# Minibinder variants against a bacterial winged helix-turn-helix regulator

The target is a bacterial winged helix-turn-helix transcriptional regulator.

Target sequence: MRPNDVFQALAHPARRAILVLLRNGEMPAGRLAEPFKVSFAAISQHLKILKESDLVSERREGRQRIYRLQPKPLREVASWIDEFETFFNARLDALADHLDRKHGRVR

Starting minibinder: MNFAEAKAMRARVEALAARLAASMNSQDEEDKRKNQEYSTGKTAVLESPSLDVIFLVFGILDEIARRNQ

This is the structural model for those sequences.
Amino acid sequence: MRPNDVFQALAHPARRAILVLLRNGEMPAGRLAEPFKVSFAAISQHLKILKESDLVSERREGRQRIYRLQPKPLREVASWIDEFETFFNARLDALADHLDRKHGRVR
Amino acid sequence: MNFAEAKAMRARVEALAARLAASMNSQDEEDKRKNQEYSTGKTAVLESPSLDVIFLVFGILDEIARRNQ
């Protein structure tokens, strides 16, 4: 089974960048918005999508909402990728062989 | 798969994409026809799973593992 909800959540570059920011520790939503130079509403939408896919968790600390990366859905995707890897590499091998036959090896 | 392997896979895909792009500029109609057929299949493979997603997943998990030691 492919974990479609997690893959869809990871499809957007902004959501991937948010997860990179969170890899070293939790952050309030305001801090996550600073590097993107976009509206807080846009970041809040992305955080909602990440939360709905369990990629982040939210807690309140006073007036702030604090976000933390949750690694379990990433481990599930990693397991799926491991199962897919042989199929994927076979397709890359076929492409490489095709190009080698037509154009020779790249130096 | 680990992070080093994910990096190698990304590098390999980028190199093959560059070779394919150069081949698609060929005026040989046979090469264009075959490349288009393979390109259709390759586009499906390359976008599923996305290489950016693969790199992100294994990079984050590697960082978490290093911190929890």

All structures and outcomes described here are computed predictions, not measurements.

## The binder's N-terminus and three helices

Trial 1 takes the starting design as its template. After p.Met1Tyr, the predicted affinity for the target is lower. A flexible thioether in the binder's N-terminal loop becomes a rigid phenol, but neither version docks reliably, so there are no trustworthy contacts to explain the loss.

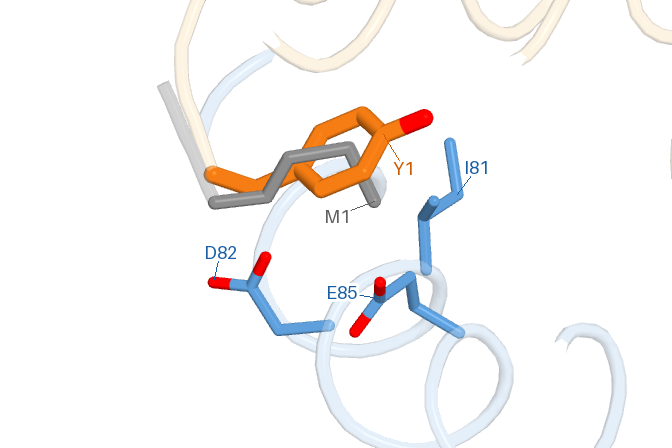
The p.Met1Tyr site, with the old side chain in gray, the new one in orange, and target residues Ile81, Asp82 and Glu85 in blue. Only one of the repeated predictions is pictured each time, with dashes for its possible hydrogen bonds; the text counts only contacts that most of the models share.

Trial 2 tries p.Arg19Thr, and modelled binding drops. Helix 1 loses a long, positively charged side chain and gains a β-branched one that is less comfortable in a helix. Either change could matter, though the binder's placement is too uncertain to tell.

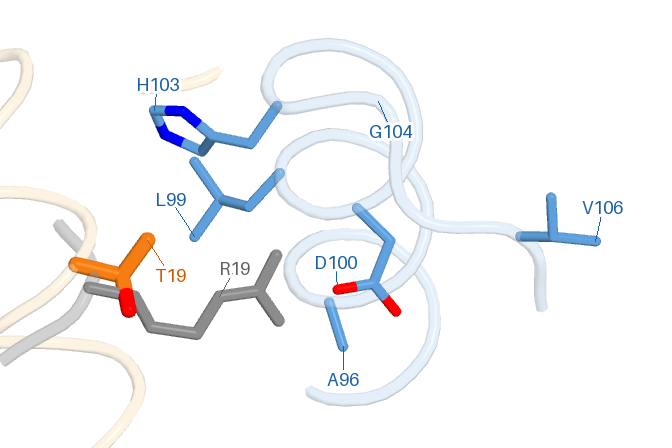
The p.Arg19Thr substitution beside target Ala96, Leu99, Asp100 and His103.

In trial 3, p.Leu56Glu is likely a setback. It puts a carboxylate where helix 3 has a hydrophobic side chain, which would be costly if the position is buried. Without a dependable pose, that remains an inference.

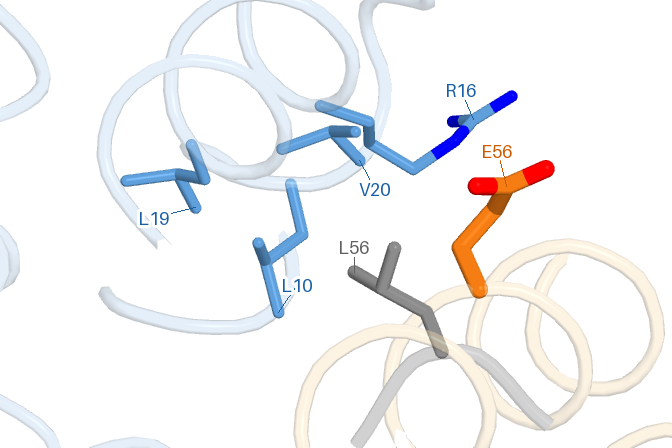
The p.Leu56Glu substitution with target Leu10, Arg16, Leu19 and Val20.

If you make p.Arg12Asn + p.Val53Ile + p.Phe58Val, as in trial 4, predicted binding goes down. Helix 1 loses a charge, while helix 3 gains a little bulk at one site and loses an aromatic ring at another. The docking is still unresolved, and no single substitution can be blamed.

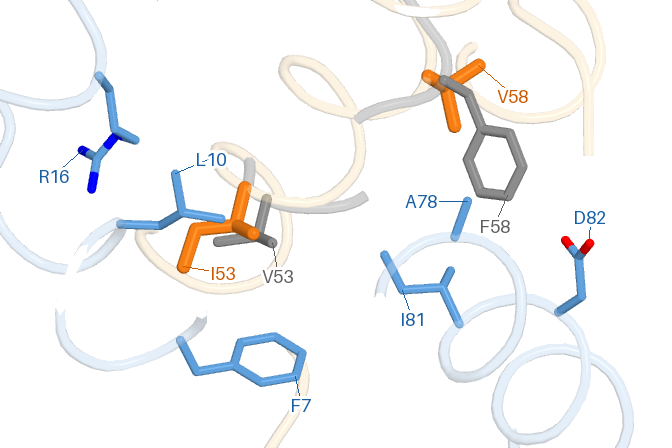
The p.Val53Ile and p.Phe58Val sites with target Phe7, Leu10, Arg16, Ala78 and Ile81.

Once trial 5's p.Glu30Tyr + p.Asp31Trp + p.Leu61Trp is in the sequence, affinity is expected to be lower. Large aromatics replace two acids in helix 2 and a leucine in helix 3. All that added ring surface fails to settle the binder into a definite position.

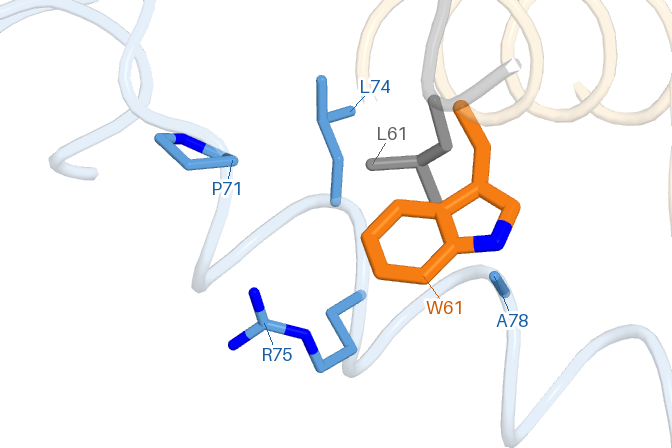
The p.Leu61Trp substitution near target Pro71, Leu74, Arg75 and Ala78.

With p.Arg12Pro + p.Asp52Val + p.Phe58Asp in place in trial 6, computed binding falls. Proline may disrupt helix 1, and the other two substitutions rearrange the acidic and hydrophobic surface of helix 3. These are chemical suspicions only, as the complex is again poorly defined.

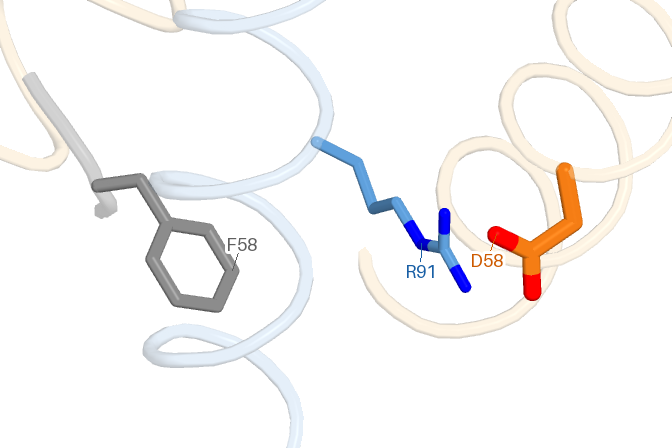
The p.Phe58Asp substitution and target Arg91, with the old binder laid onto the new pose.

Trial 7 introduces p.Arg19Ile + p.Val57Ile + p.Arg67Glu, after which the predicted affinity is lower. As in trial 2, a β-branched residue replaces binder Arg19, but here helix 3 also carries a larger aliphatic group and a charge reversal. Their effects cannot be separated, and there is no reliable geometry to consult.

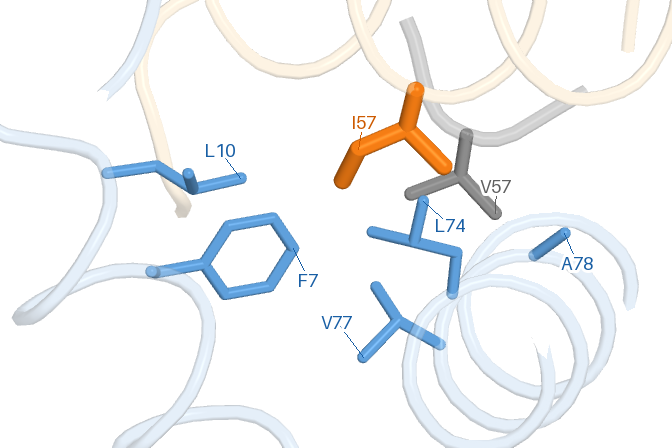
The p.Val57Ile substitution among target Phe7, Leu10, Leu74, Val77 and Ala78.

Trial 8 tries p.Leu61Tyr alone, and binding drops in the model. Although the docking remains uncertain, this isolates a preference for leucine over tyrosine at this helix 3 position. A poor fit for bulky rings would also be consistent with the tryptophan in trial 5.

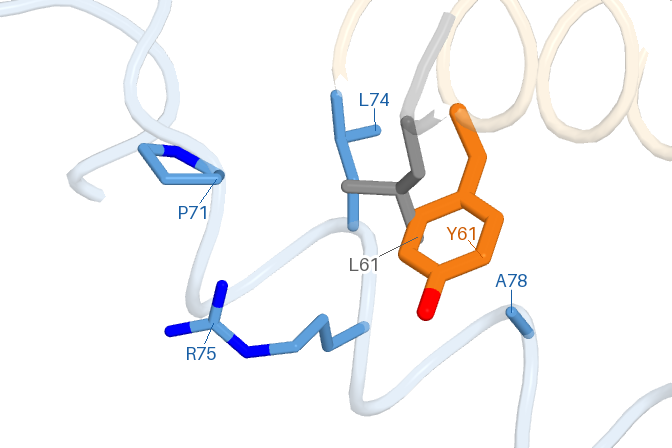
The p.Leu61Tyr substitution near target Pro71, Leu74, Arg75 and Ala78.

In trial 9, p.Met9Trp + p.Lys42Leu + p.Arg67Trp is likely a wash. Each helix receives a hydrophobic side chain and two positive charges disappear, yet no convincing pose emerges. The substitutions may each be neutral, or they may cancel one another.

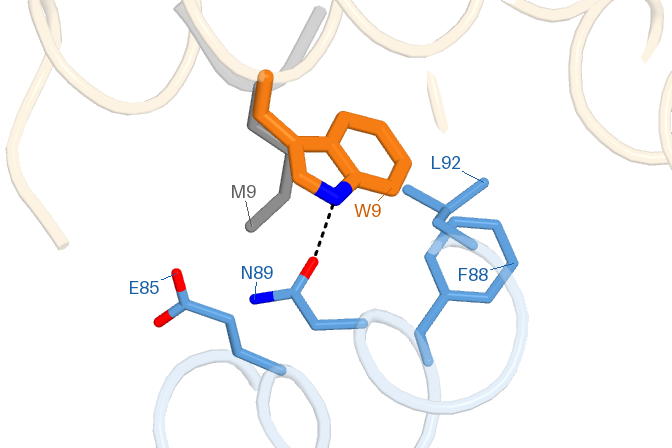
The p.Met9Trp substitution beside target Glu85, Phe88, Asn89 and Leu92.

If you make p.Arg12Tyr, as in trial 10, modelled binding goes down. Asparagine and proline at this helix 1 position also appear in poorer variants, but only tyrosine is tested alone. Arginine's charge or reach may be useful, though the uncertain placement cannot show how. The template is still the starting design.

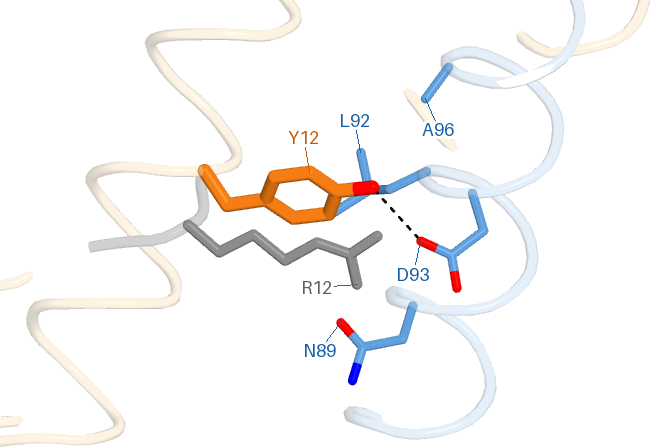
The p.Arg12Tyr substitution with target Asn89, Leu92, Asp93 and Ala96.

## Around target Phe7 and the C-terminal helical stretch

Once trial 11's p.Ser50Phe is in the sequence, predicted affinity is far higher. With serine near the start of helix 3, the binder has no well-defined position. With phenylalanine it docks, and the new ring rests against target Phe7 and Phe88. These residues are distant in sequence but form a shared aromatic patch, and the ring plausibly anchors the binder there as a small hydroxyl group cannot. This variant becomes the template.

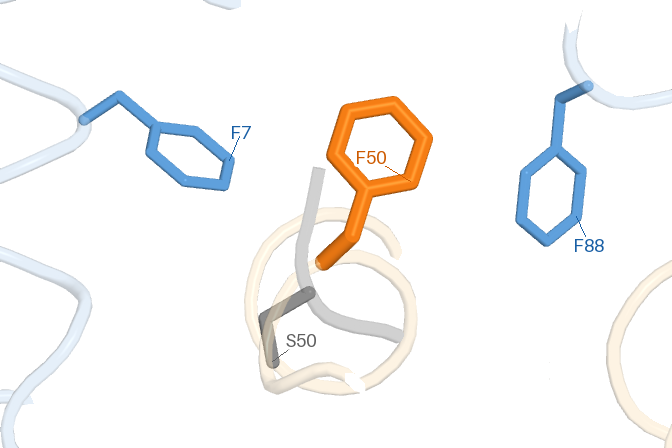
The p.Ser50Phe substitution with target Phe7 and Phe88.

With p.Met9Leu + p.Asn35Asp + p.Ile54Met in place in trial 12, computed binding rises. Binder Leu9 lies against target Phe88, and binder Met54 against target Ile81, as their predecessors do. In helix 2, Asp35 keeps asparagine's hydrogen bond to target His98 and adds a salt bridge to target Lys102.

Elsewhere, binder Ser23 gains a hydrogen bond to that same lysine, binder Tyr38 reaches target Ala94, and binder Phe50 picks up target Ile81. The new charge pair is an attractive explanation, but better hydrophobic fit could contribute too, and nothing isolates either. All three substitutions enter the template.

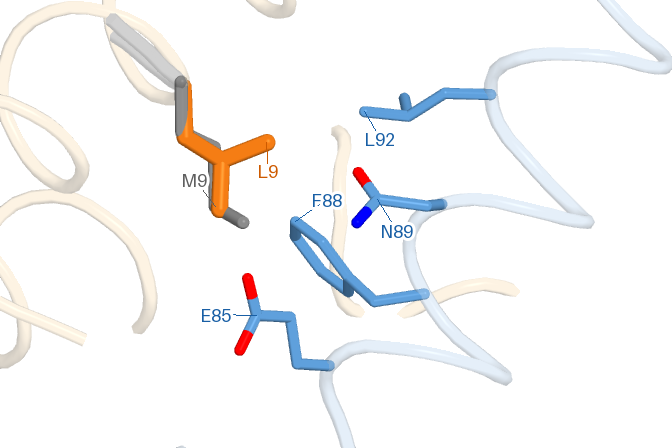
The p.Met9Leu substitution beside target Glu85, Phe88, Asn89 and Leu92.

## Binder helix 3 and its surroundings

After p.Val45Tyr + p.Phe58Leu + p.Arg67Asp in trial 13, the predicted affinity is lower. Binder Val45 in helix 2 contacts target Phe88 and Leu92, whereas tyrosine keeps Phe88 and exchanges Leu92 for Phe87 and Arg91. Binder Leu58 still meets target Ala78 and Ile81, with a smaller side chain. Binder Asp67 loses arginine's hydrogen bond to the backbone of target Arg23 and finds no lasting partner.

Along helix 3, Phe50 loses target Ile81 and Val57 loses target Ala78, although Glu63 gains packing and a salt bridge with target Arg23. Binder Glu5 also approaches the like-charged target Glu85. The pattern suggests a less well seated helix 3, without identifying which substitution is responsible. None is kept.

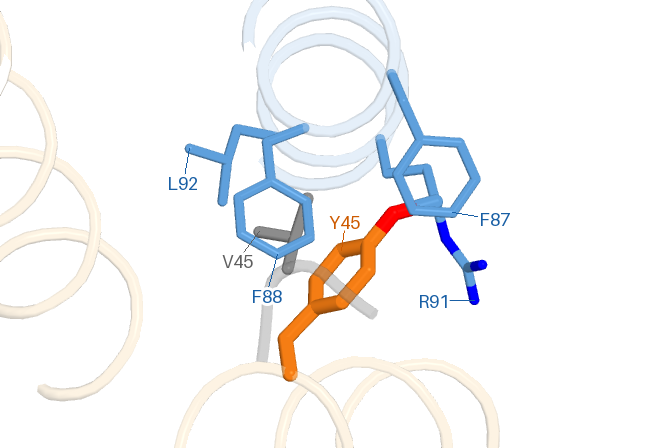
The p.Val45Tyr substitution with target Phe87, Phe88, Arg91 and Leu92.

Trial 14 tries p.Asp52Leu, and modelled binding drops. Binder Asp52 in helix 3 lies against target Arg16 and forms a salt bridge with it, whereas leucine only grazes the arginine. The likely cost is leaving that positive charge without its acidic partner, and a new contact between binder Glu63 and target Arg23 does not make up for it. The template retains Asp52.

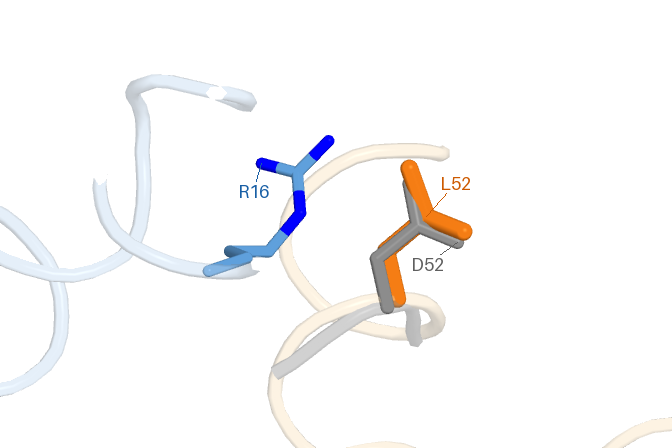
The p.Asp52Leu substitution next to target Arg16.

## Around target Leu95 and Leu99

In trial 15, p.Lys42Ile is likely a large improvement. Binder Lys42 in helix 2 has no persistent contact with the target, and isoleucine only brushes target Leu95. Elsewhere, binder Ser26 gains a hydrogen bond to target Lys102, while binder Glu5 moves close to target Glu85, a potentially repulsive pairing.

These contacts do not explain the size of the gain. Removing a charge beside a hydrophobic surface, or improving the packing of the binder's own helices, might contribute. Leucine at this position brings no net gain in trial 9, but it comes with two other substitutions on a poorly docked template, so the comparison is weak. Ile42 is carried forward.

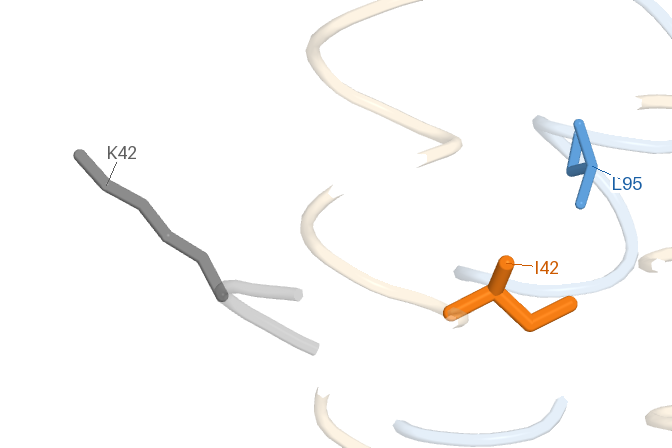
The p.Lys42Ile substitution and target Leu95, with the old binder laid onto the new pose.

With p.Arg19Trp in place in trial 16, predicted binding stays about level. Binder Arg19 in helix 1 lies along target Leu99 and forms a salt bridge with target Asp100. Tryptophan gives up the charge pair but spreads over target Leu99, Asp100 and His103, so broader packing may offset the loss. Threonine and isoleucine, both seen in poorer variants of the starting design, offer neither the charge nor that reach. The template keeps arginine.

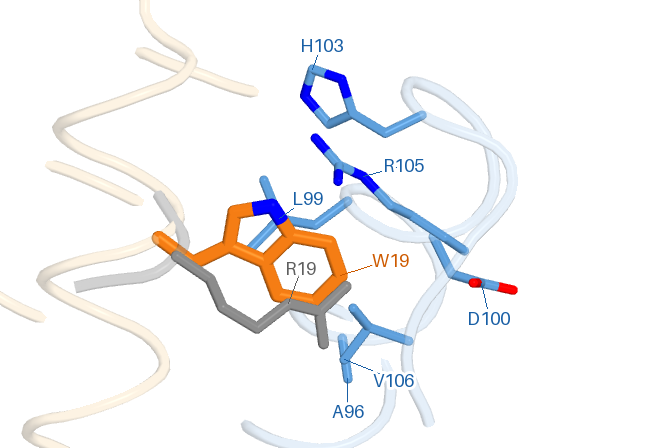
The p.Arg19Trp substitution beside target Ala96, Leu99, Asp100 and His103.

## The interface as a whole

The best design is the trial 15 variant, carrying p.Met9Leu + p.Asn35Asp + p.Lys42Ile + p.Ser50Phe + p.Ile54Met. It is predicted to bind far better than the start, with a confidently modelled interface.

Final sequence: MNFAEAKALRARVEALAARLAASMNSQDEEDKRKDQEYSTGITAVLESPFLDVMFLVFGILDEIARRNQ

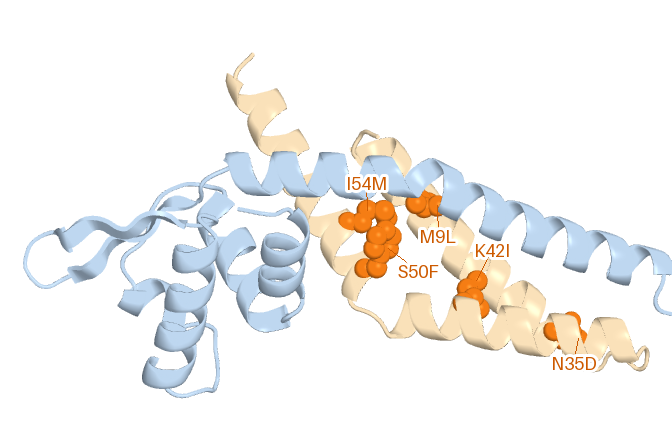
The final complex, with the target in pale blue, the binder in pale orange, and side chains that differ from the start as orange spheres.

The predictions favor a broad hydrophobic face on binder helix 3. Its best-supported feature is an aromatic ring at position 50, which in the final complex sits against target Phe7 and Ile81. Binder Val53, Met54, Val57, Phe58, Ile60 and Leu61 extend that face across target Leu10, Leu19, Leu74, Ala78 and Ile81. From the other two helices, binder Leu9, Val13, Leu16, Leu20, Tyr38 and Val45 cover the stripe of target Phe88, Leu92, Leu95 and Leu99. Beside it, isoleucine is strongly favored over lysine at binder position 42. Many of the other positions are supported only by their modelled contacts.

Around this core, the predictions favor complementary charges. Binder Asp52 and Asp35 pair with target Arg16 and Lys102, and binder Arg12 and Arg19 with target Asp93 and Asp100, although tryptophan serves about as well at position 19. Binder Arg67 supplies hydrogen bonds to target Asn24 and the Arg23 backbone.

On the binder, the single substitutions argue against trading the acid at 52 for a hydrophobe. Less securely, because they come from poorly docked variants, they also disfavor an acid at 56, threonine at 19, and tyrosine at 1, 12 or 61. Added bulk alone is not rewarded: the clearest predicted gain from a ring comes where it meets an aromatic patch on the target.